Mutating a minibinder against a Parcubacteria methyltransferase

The starting design is a minibinder of 63 residues that rests a helix and a small sheet against its target, a methyltransferase from the Parcubacteria group. All the structures and binding effects described here are predicted by computation, and none has been measured.

Target sequence: MFKKLLKKARKKWRLRNFNLFGWRILRQERALPLDVRNICKVAIYARQVDRVKNVPGAFVECGVWKGRTLLMLAALGGPNRTVWGFDSFHGFPELSAHDVKESAEREHFRDTSLPMVQKFLAFNKVSARLIQGYFHDTLPKYKTDIGPIALLCLDCDIYDSYRVCLEELYDSVSPGGVILLDEYKNSEELRKWPGAAKAVDEFCAARSLAVVDGGGKSIIIKPRA

Starting binder: MNEEFFEEVKKNGIRYFRISDRTLYFGVDLSDGSPAIIVARKDDDGRWWIVMIMEPDRRRRRR

Predicted complex (target, then binder):
């Protein structure tokens, strides 16, 4: 009897993502350095990783910049999730009329590079497939290689970037998969990046999808058929 | 970990508890009011790592 209980506990503890005594537990083996900026954010992302634990597919981030979120996705996903990151590493493409030019000039996101993020991930002993280029060019080219998507993280700020990412990748999102929206309708994001919310709302209206709360970031859950 | 780090933690409404010189727990609340616990451990080189994220099972909530 006692040995049977210990064996059951040890079996669950080998899992990276499991439930025990009414707690959901996502275990890390050392891949996520402690940072004040990560403490709240990691809980939000861990909730979505738990939600998709039985959903087939990769994790994909559109909008990588310095790779902090990509590191988090790689760490939370573990060795059995392929992680993709897409970024121009040269800032924004042409803005639309739905975007705020001042926001893009202030937060231009050009202070990064592909080699910088590759070194950052390697130092932290994780890997991801990084693809450099604008989404219009890269997503059509790579979406077949990505295959199914369990978790799609959009952090690409402007209208056309959100629109292209959704148009190209939504059909690859597995049923029960999650799209996590970094820029949506909190008051600061709406002021700085109104194009993101507009693109998301148009996409959801056309497909009768709902945006729901994911624990501090908004999400879309791909309906199961 | 220095005084500046913990002051910033408190500024963000994060509570913490030191289990030992090598283990910290952080308590945070998500937007739906659910608590989460972040566990960090110090390695032999003095670097701190997040090693576990814990949340009440949403499927087991009373309602």
């Amino acid at each position: 009897m006692f040995k049977k209980l210990l064996k059951k506990a040890r079996k669950k503890w080998r899992l990276r993502n499991f439930n025990l005594f009414g707690w959901r537990i996502l275990r890390q083996e050392r891949a996520l350095p402690l940072d004040v900026r990560n403490i709240c954010k990691v809980a939000i992302y861990a909730r979505q990783v738990d939600r998709v634990k039985n959903v087939p597919g990769a994790f994909v981030e559109c909008g990588v910049w310095k790779g902090r979120t990509l590191l988090m996705l790689a760490a939370l996903g573990g060795p059995n999730r392929t992680v993709w990151g897409f970024d121009s590493f040269h800032g924004f493409p042409e803005l639309s009329a739905h975007d705020v030019k001042e926001s893009a000039e202030r937060e231009h996101f050009r202070d990064t590079s592909l080699p910088m993020v590759q070194k950052f991930l390697a130092f932290n002993k994780v890997s991801a497939r990084l693809i450099q280029g604008y989404f219009h060019d890269t997503l059509p080219k790579y979406k077949t290689d990505i295959g199914p998507i369990a978790l799609l993280c959009l952090d690409c700020d402007i209208y056309d970037s959100y629109r292209v990412c959704l148009e190209e990748l939504y059909d690859s999102v597995s049923p029960g998969g999650v799209i996590l929206l970094d820029e949506y309708k909190n008051s600061e994001e709406l002021r700085k990046w109104p194009g993101a919310a507009k693109a998301v709302d148009e996409f959801c209206a056309a497909r009768s999808l709902a945006v729901v709360d994911g624990g501090g970031k908004s999400i879309i859950i791909k309906p199961r058929a | 970990m220095n005084e500046e780090f913990f002051e910033e933690v408190k500024k963000n409404g994060i509570r913490y508890f030191r289990i030992s010189d090598r283990t910290l727990y952080f308590g945070v609340d998500l937007s739906d009011g659910s608590p989460a616990i972040i566990v960090a451990r110090k390695d032999d080189d003095g670097r701190w790592w997040i090693v576990m994220i814990m949340e009440p099972d949403r499927r087991r909530r009373r309602r």

The binder's fourth strand runs along the target, making backbone hydrogen bonds with target R24, L26, Q28, L32 and L34. Binder F5, I14, F26, I38 and I50 gather around a largely nonpolar surface that includes target L34, V36, I39 and V42. Each trial mutates the baseline, meaning the best design so far.

What happens if I50K puts a lysine in the fourth strand? It is expected to hurt badly. The isoleucine lies against target L32, L34 and N38 and shares a backbone hydrogen bond with L32. The lysine holds no lasting contact, and the binder sits differently. The likely reason is that a charged group is costly to bury among leucines.

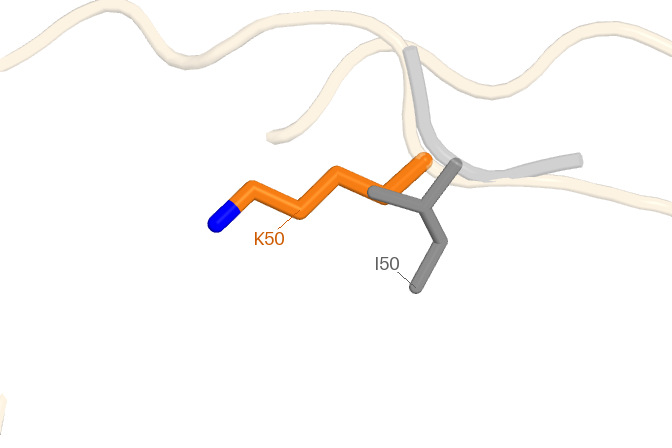
I50K with the old binder laid onto the new pose, the old side chain gray and the new one orange; target residues, blue in other close-ups, are too distant to be drawn. These views use one predicted model apiece and draw its polar contacts as dashes; the discussion ignores those that don't recur across predictions.

How does the binder fare with I37F, W48V, I50W and D57L together? This set is also expected to hurt a great deal. In the baseline, binder I37 meets target W23, W48 and I50 hold the target's L32 to L34 loop, and D57 hydrogen bonds to target N19 and G22. The variant cannot be placed reliably, so its contacts are unknown. Shrinking one loop-binding side chain while enlarging another may spoil the fit, but no single mutation can be blamed.

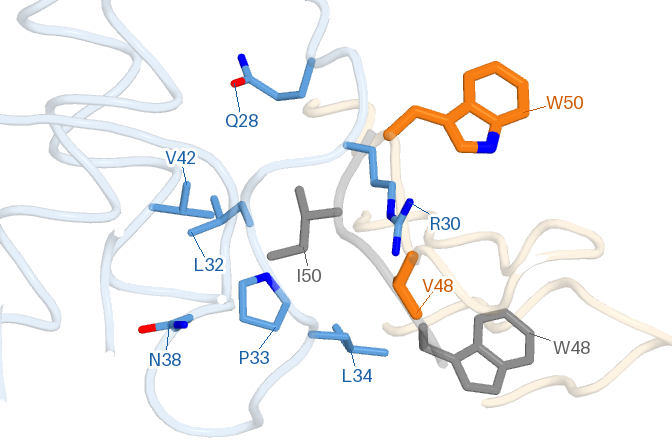
I50W and W48V, with the variant laid onto the earlier pose, near target L32, P33, L34 and N38.

What does S34R do in the third strand? It is expected to help. The serine only grazes target R47, and the arginine finds no steady partner in this model. Elsewhere, binder F5 gains contact with target I39, but the contacts do not clearly explain the improvement. S34R is carried forward into the baseline.

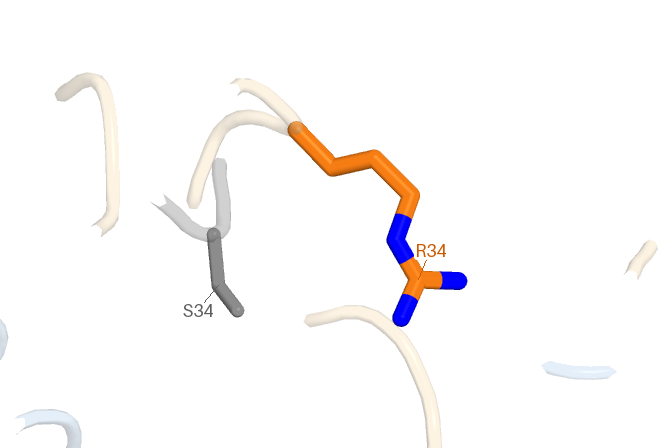
S34R with the old binder laid onto the new pose and no target residue near enough to draw.

Where do F26I, P35E, M54F and R58K take that baseline? They are expected to hurt severely. The smaller residue at binder position 26 keeps target I39 but loses L34, position 35 gives up a faint touch on target W23, and position 54 moves from target I25 to W23. Binder R58 has a salt bridge to target D50 that the lysine does not reproduce. The whole binder shifts, and any of these changes could contribute.

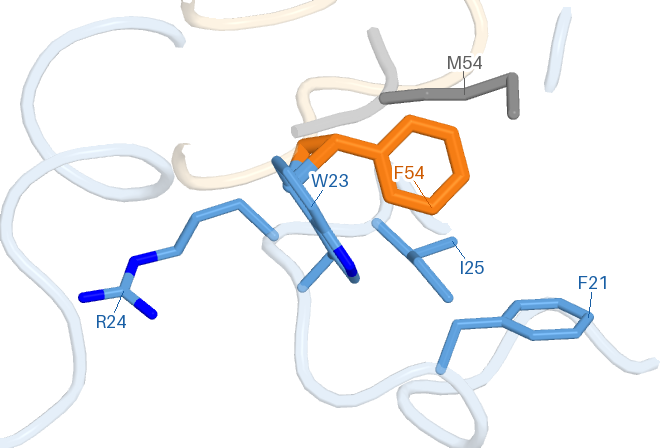
M54F beside target F21, W23, R24 and I25.

What comes of V28I, E55I, R59K and R62P? Together they are expected to help. Binder position 28 stays on target A43 while leaving R47. Position 55 loses its salt bridge with target R24 but keeps the backbone hydrogen bond, and positions 59 and 62 have no stable contact before or after. Nearby, binder D29 gains a backbone hydrogen bond to target R47, and binder S31 trades hydrogen bonding with target D50 for contact with R51.

The R24 salt bridge appears dispensable, and isoleucine's preference for strands may steady the pairing, though the credit belongs to the group. All four mutations join S34R in the baseline.

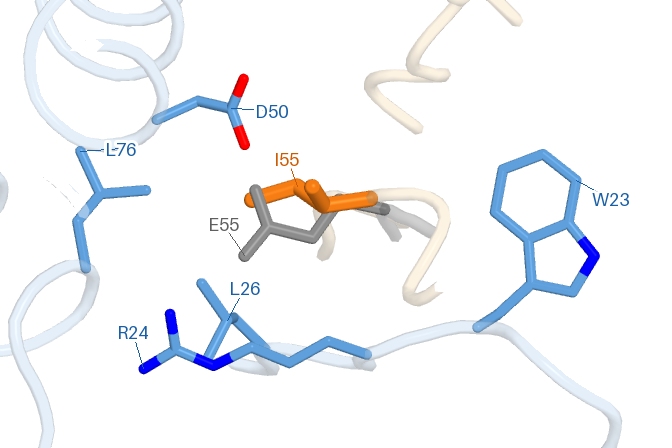
E55I with target W23, R24, L26, D50 and L76.

How does the binder's helix respond to F5I alone? The mutation is expected to hurt greatly. Isoleucine still reaches target L34, D35 and V36 and even adds I39, while farther off binder D29 and S31 lose their hold on target R47 and R51. Perhaps the broad aromatic ring covers this surface in a way a branched side chain cannot. Touching the same residues need not mean fitting them equally well.

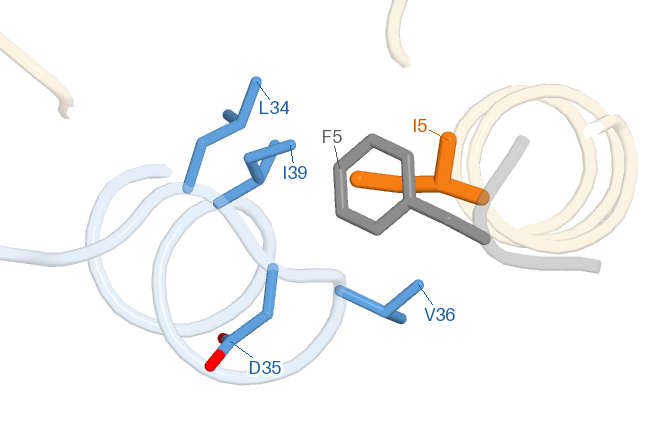
F5I against target L34, D35, V36 and I39.

What if L30V, R34Q, I38F and P56H arrive together? They are expected to do considerable harm. In the current baseline, binder R34 forms a salt bridge with target D50, which glutamine loses. Phenylalanine at position 38 keeps target I39 and V42 but exchanges A43 for A46, possibly because the ring needs more room against the helix. Binder V30 adds target R47 and binder H56 adds target G22, yet these extra contacts do not rescue the set.

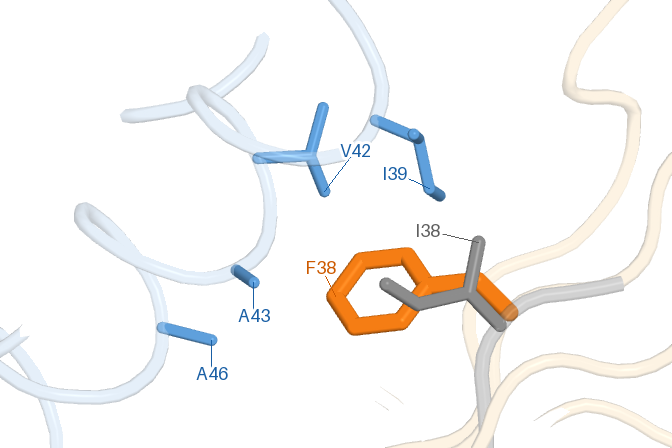
I38F among target I39, V42, A43 and A46.

Does R60Y, in the binder's tail, change anything? It is expected to make little difference. The arginine only brushes target F21 and G22, and the tyrosine settles on nothing, so there seems to be little at stake here. The baseline keeps R60.

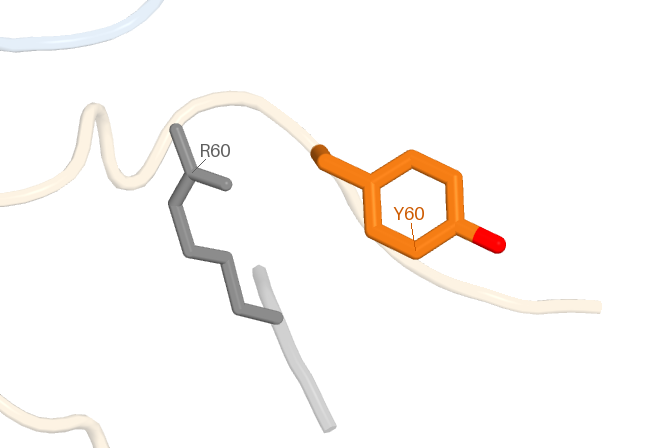
R60Y with the old binder laid onto the new pose and no target residue within drawing range.

What is the effect of F26W, P35I, I37L and I53Q? The combination is expected to hurt heavily. Binder W26 retains target L34 and I39, position 35 stays marginal, and binder L37 makes fuller contact with target W23. Glutamine at position 53 preserves the backbone bond to target L26 but loses target L76. Putting a polar amide where isoleucine meets leucines is a plausible cost, although the larger ring at position 26 could matter too.

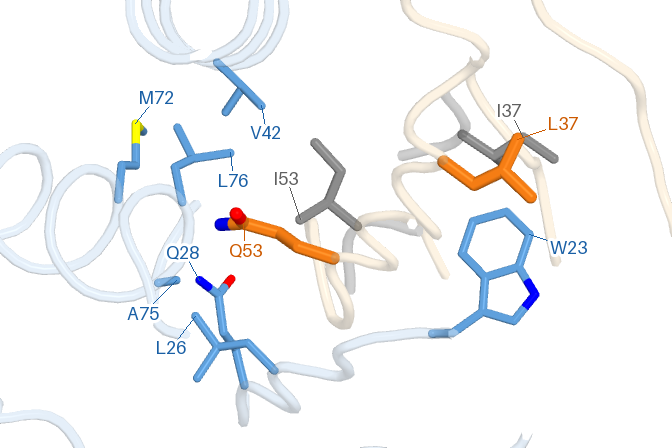
I53Q and I37L with target residues including W23, L26, V42 and L76.

How do I14V, S31P, P56Q and R60N compare with the baseline? They are expected to hurt. Shortening binder I14 keeps target I39 but gives up C40 and A43. Proline at position 31 meets target A46, R47 and D50 in place of R51, while binder D29 loses its bond to target R47 and binder R34 its salt bridge. Position 56 stays on target W23, and position 60 is free. Thinner coverage of the target helix and a rearranged binder loop are both possible causes.

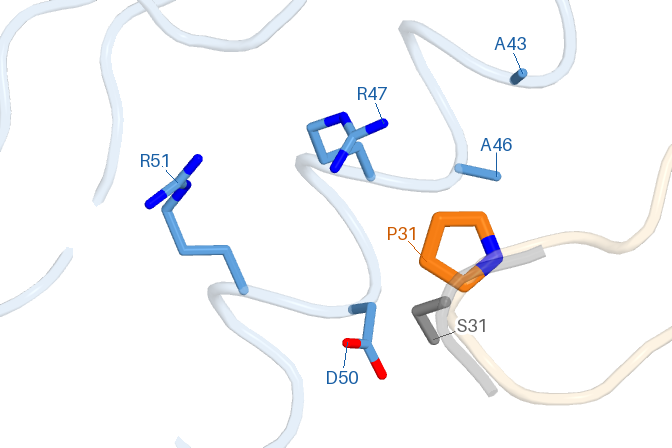
S31P alongside target A43, A46, R47, D50 and R51.

What happens when F5I is joined by L24I, P35N and R60Y? This trial is expected to hurt by a wide margin. Binder I5 again contacts target L34, D35 and V36, and the other mutated positions touch the target faintly at most. Elsewhere, binder I14 loses target I39. Since F5I is harmful alone, it is the leading suspect, and its companions evidently do not make up for it.

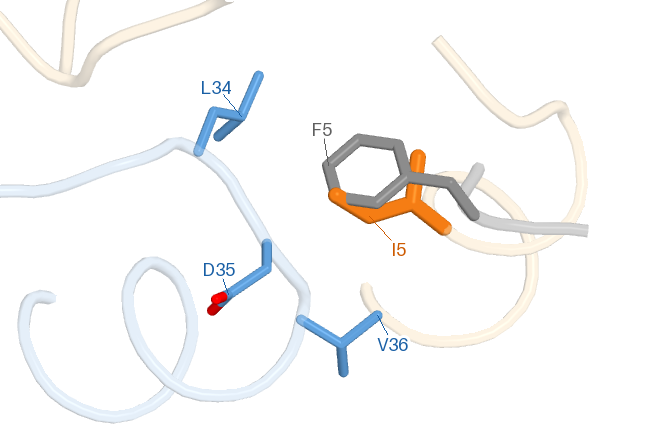
F5I next to target L34, D35 and V36.

And what of I14A, I28V, D29R and V51E? Substantial harm is expected. Binder position 28 keeps target A43, and positions 29 and 51 keep their backbone hydrogen bonds to target R47 and Q28. Alanine at position 14, however, scarcely reaches target I39, where isoleucine covers I39, C40 and A43. That lost nonpolar contact may be the cost, though the changes in charge are not tested separately.

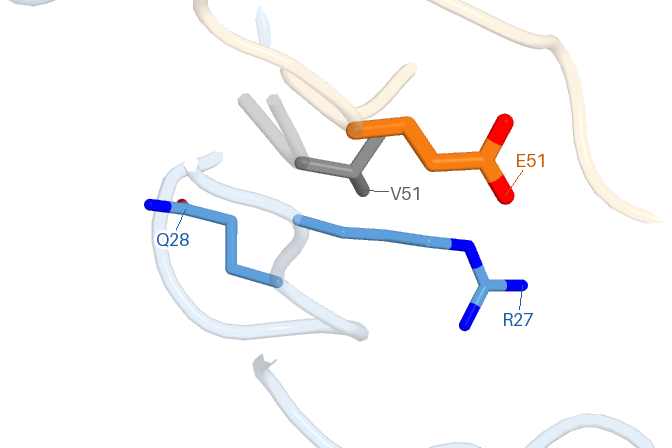
V51E by target R27 and Q28.

What does Y16P do in the binder's first strand? It is expected neither to help nor to hurt appreciably. Neither residue has a persistent contact with the target. Proline often disrupts strands because it lacks a backbone NH, but no such penalty shows in this prediction. The baseline retains Y16.

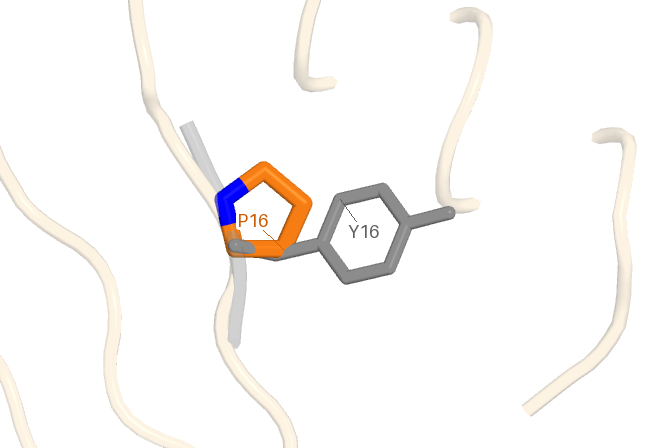
Y16P, with no target residue close enough to appear.

How do I14L, R34L, I50Q and R60F turn out? They are expected to hurt sharply. Glutamine at position 50 keeps its backbone bond and contact with target L32 but loses L34, N38 and I39. Binder position 14 loses target C40, position 34 loses the salt bridge to target D50, and position 60 finds no partner. Taken with I50K, this suggests that position 50 needs a nonpolar side chain as well as its backbone bond.

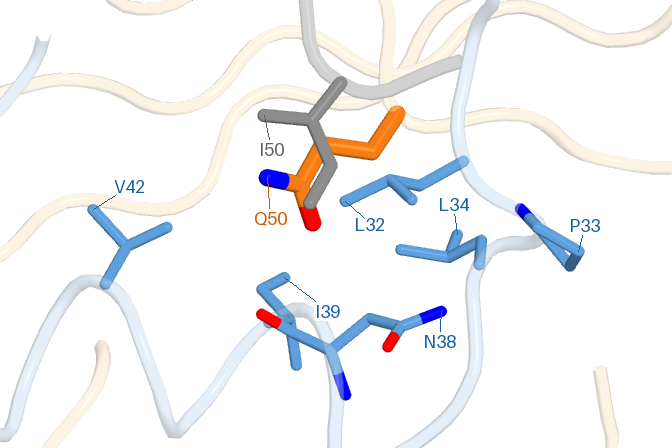
I50Q with target L32, P33, L34, N38, I39 and V42.

What follows from D43Q, V51Q, I55D and R60L? The set is expected to hurt. Binder positions 43 and 60 are peripheral before and after, but positions 51 and 55 lose their backbone hydrogen bonds to target Q28 and R24, and the binder shifts. Valine and isoleucine favor an extended backbone far more than aspartate does, so the new side chains may be loosening the strand pairing.

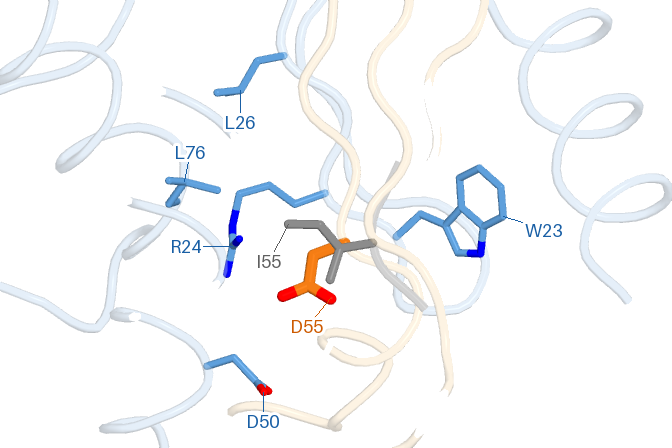
I55D in the vicinity of target W23, R24, L26, D50 and L76.

What about F26Y, R34L, I55L and R60E? These are expected to hurt markedly. Binder Y26 keeps target L34 and I39, and binder L55 keeps the bond to target R24 while adding L76. Position 34 loses its salt bridge with target D50, and E60 makes no lasting contact. The lost bridge or a poorly accommodated tyrosine hydroxyl could be responsible, but the contacts do not settle why the effect is so large.

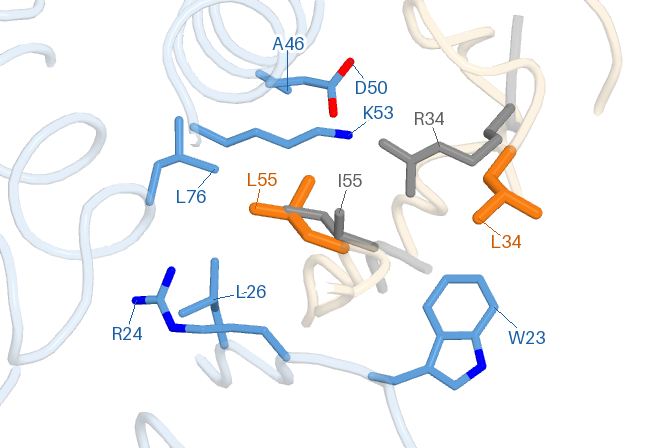
I55L and R34L with target residues including R24, L26, D50, K53 and L76.

How does a binder loop take D21P? Predicted binding stays about level. Neither aspartate nor proline engages the target, and any stiffening of the loop brings no evident benefit. The mutation is not carried forward.

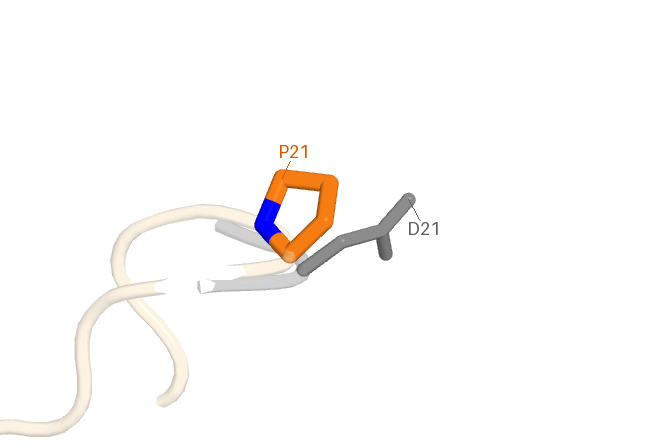
D21P, with no target residue near enough to be shown.

The best design overall carries V28I, S34R, E55I, R59K and R62P. It is predicted to be far better than the start, and its interface is modelled with confidence.

Final binder: MNEEFFEEVKKNGIRYFRISDRTLYFGIDLSDGRPAIIVARKDDDGRWWIVMIMIPDRKRRPR

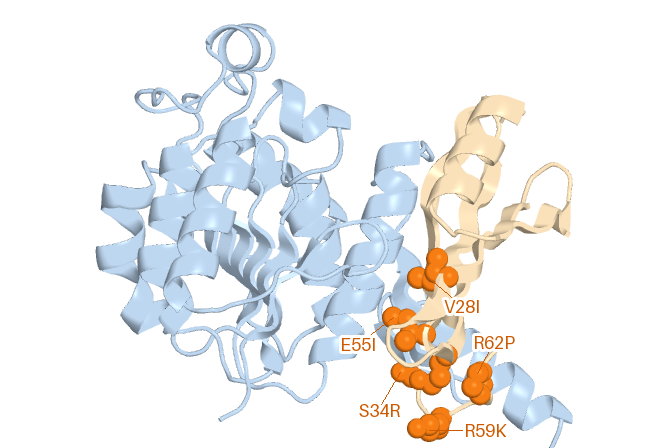
The whole final complex, with the target pale blue, the binder pale orange and the side chains that differ from the start as orange spheres.

What, then, does this target want from a binder? The predictions favor a strand whose backbone pairs with the target from G22 to L34, through binder W48, I50, V51, I53, I55 and D57. Branched nonpolar side chains suit positions 50, 51, 53 and 55, with the most direct evidence at I50. Over target L34, V36, I39 and A43, they favor phenylalanine at binder position 5, supported by F26 and by isoleucines at 14, 28 and 38, although those supporting positions are tested only in groups. At the polar edge they favor arginine at binder position 34, which can pair with target D50.

The predictions argue against a charge at position 50 and against exchanging the F5 ring for isoleucine. Less directly, they discourage polar replacements for the pairing strand's nonpolar residues, trimming I14 and enlarging I38. Single mutations at binder positions 16, 21 and 60, which have little or no contact with the target, leave predicted binding essentially unchanged.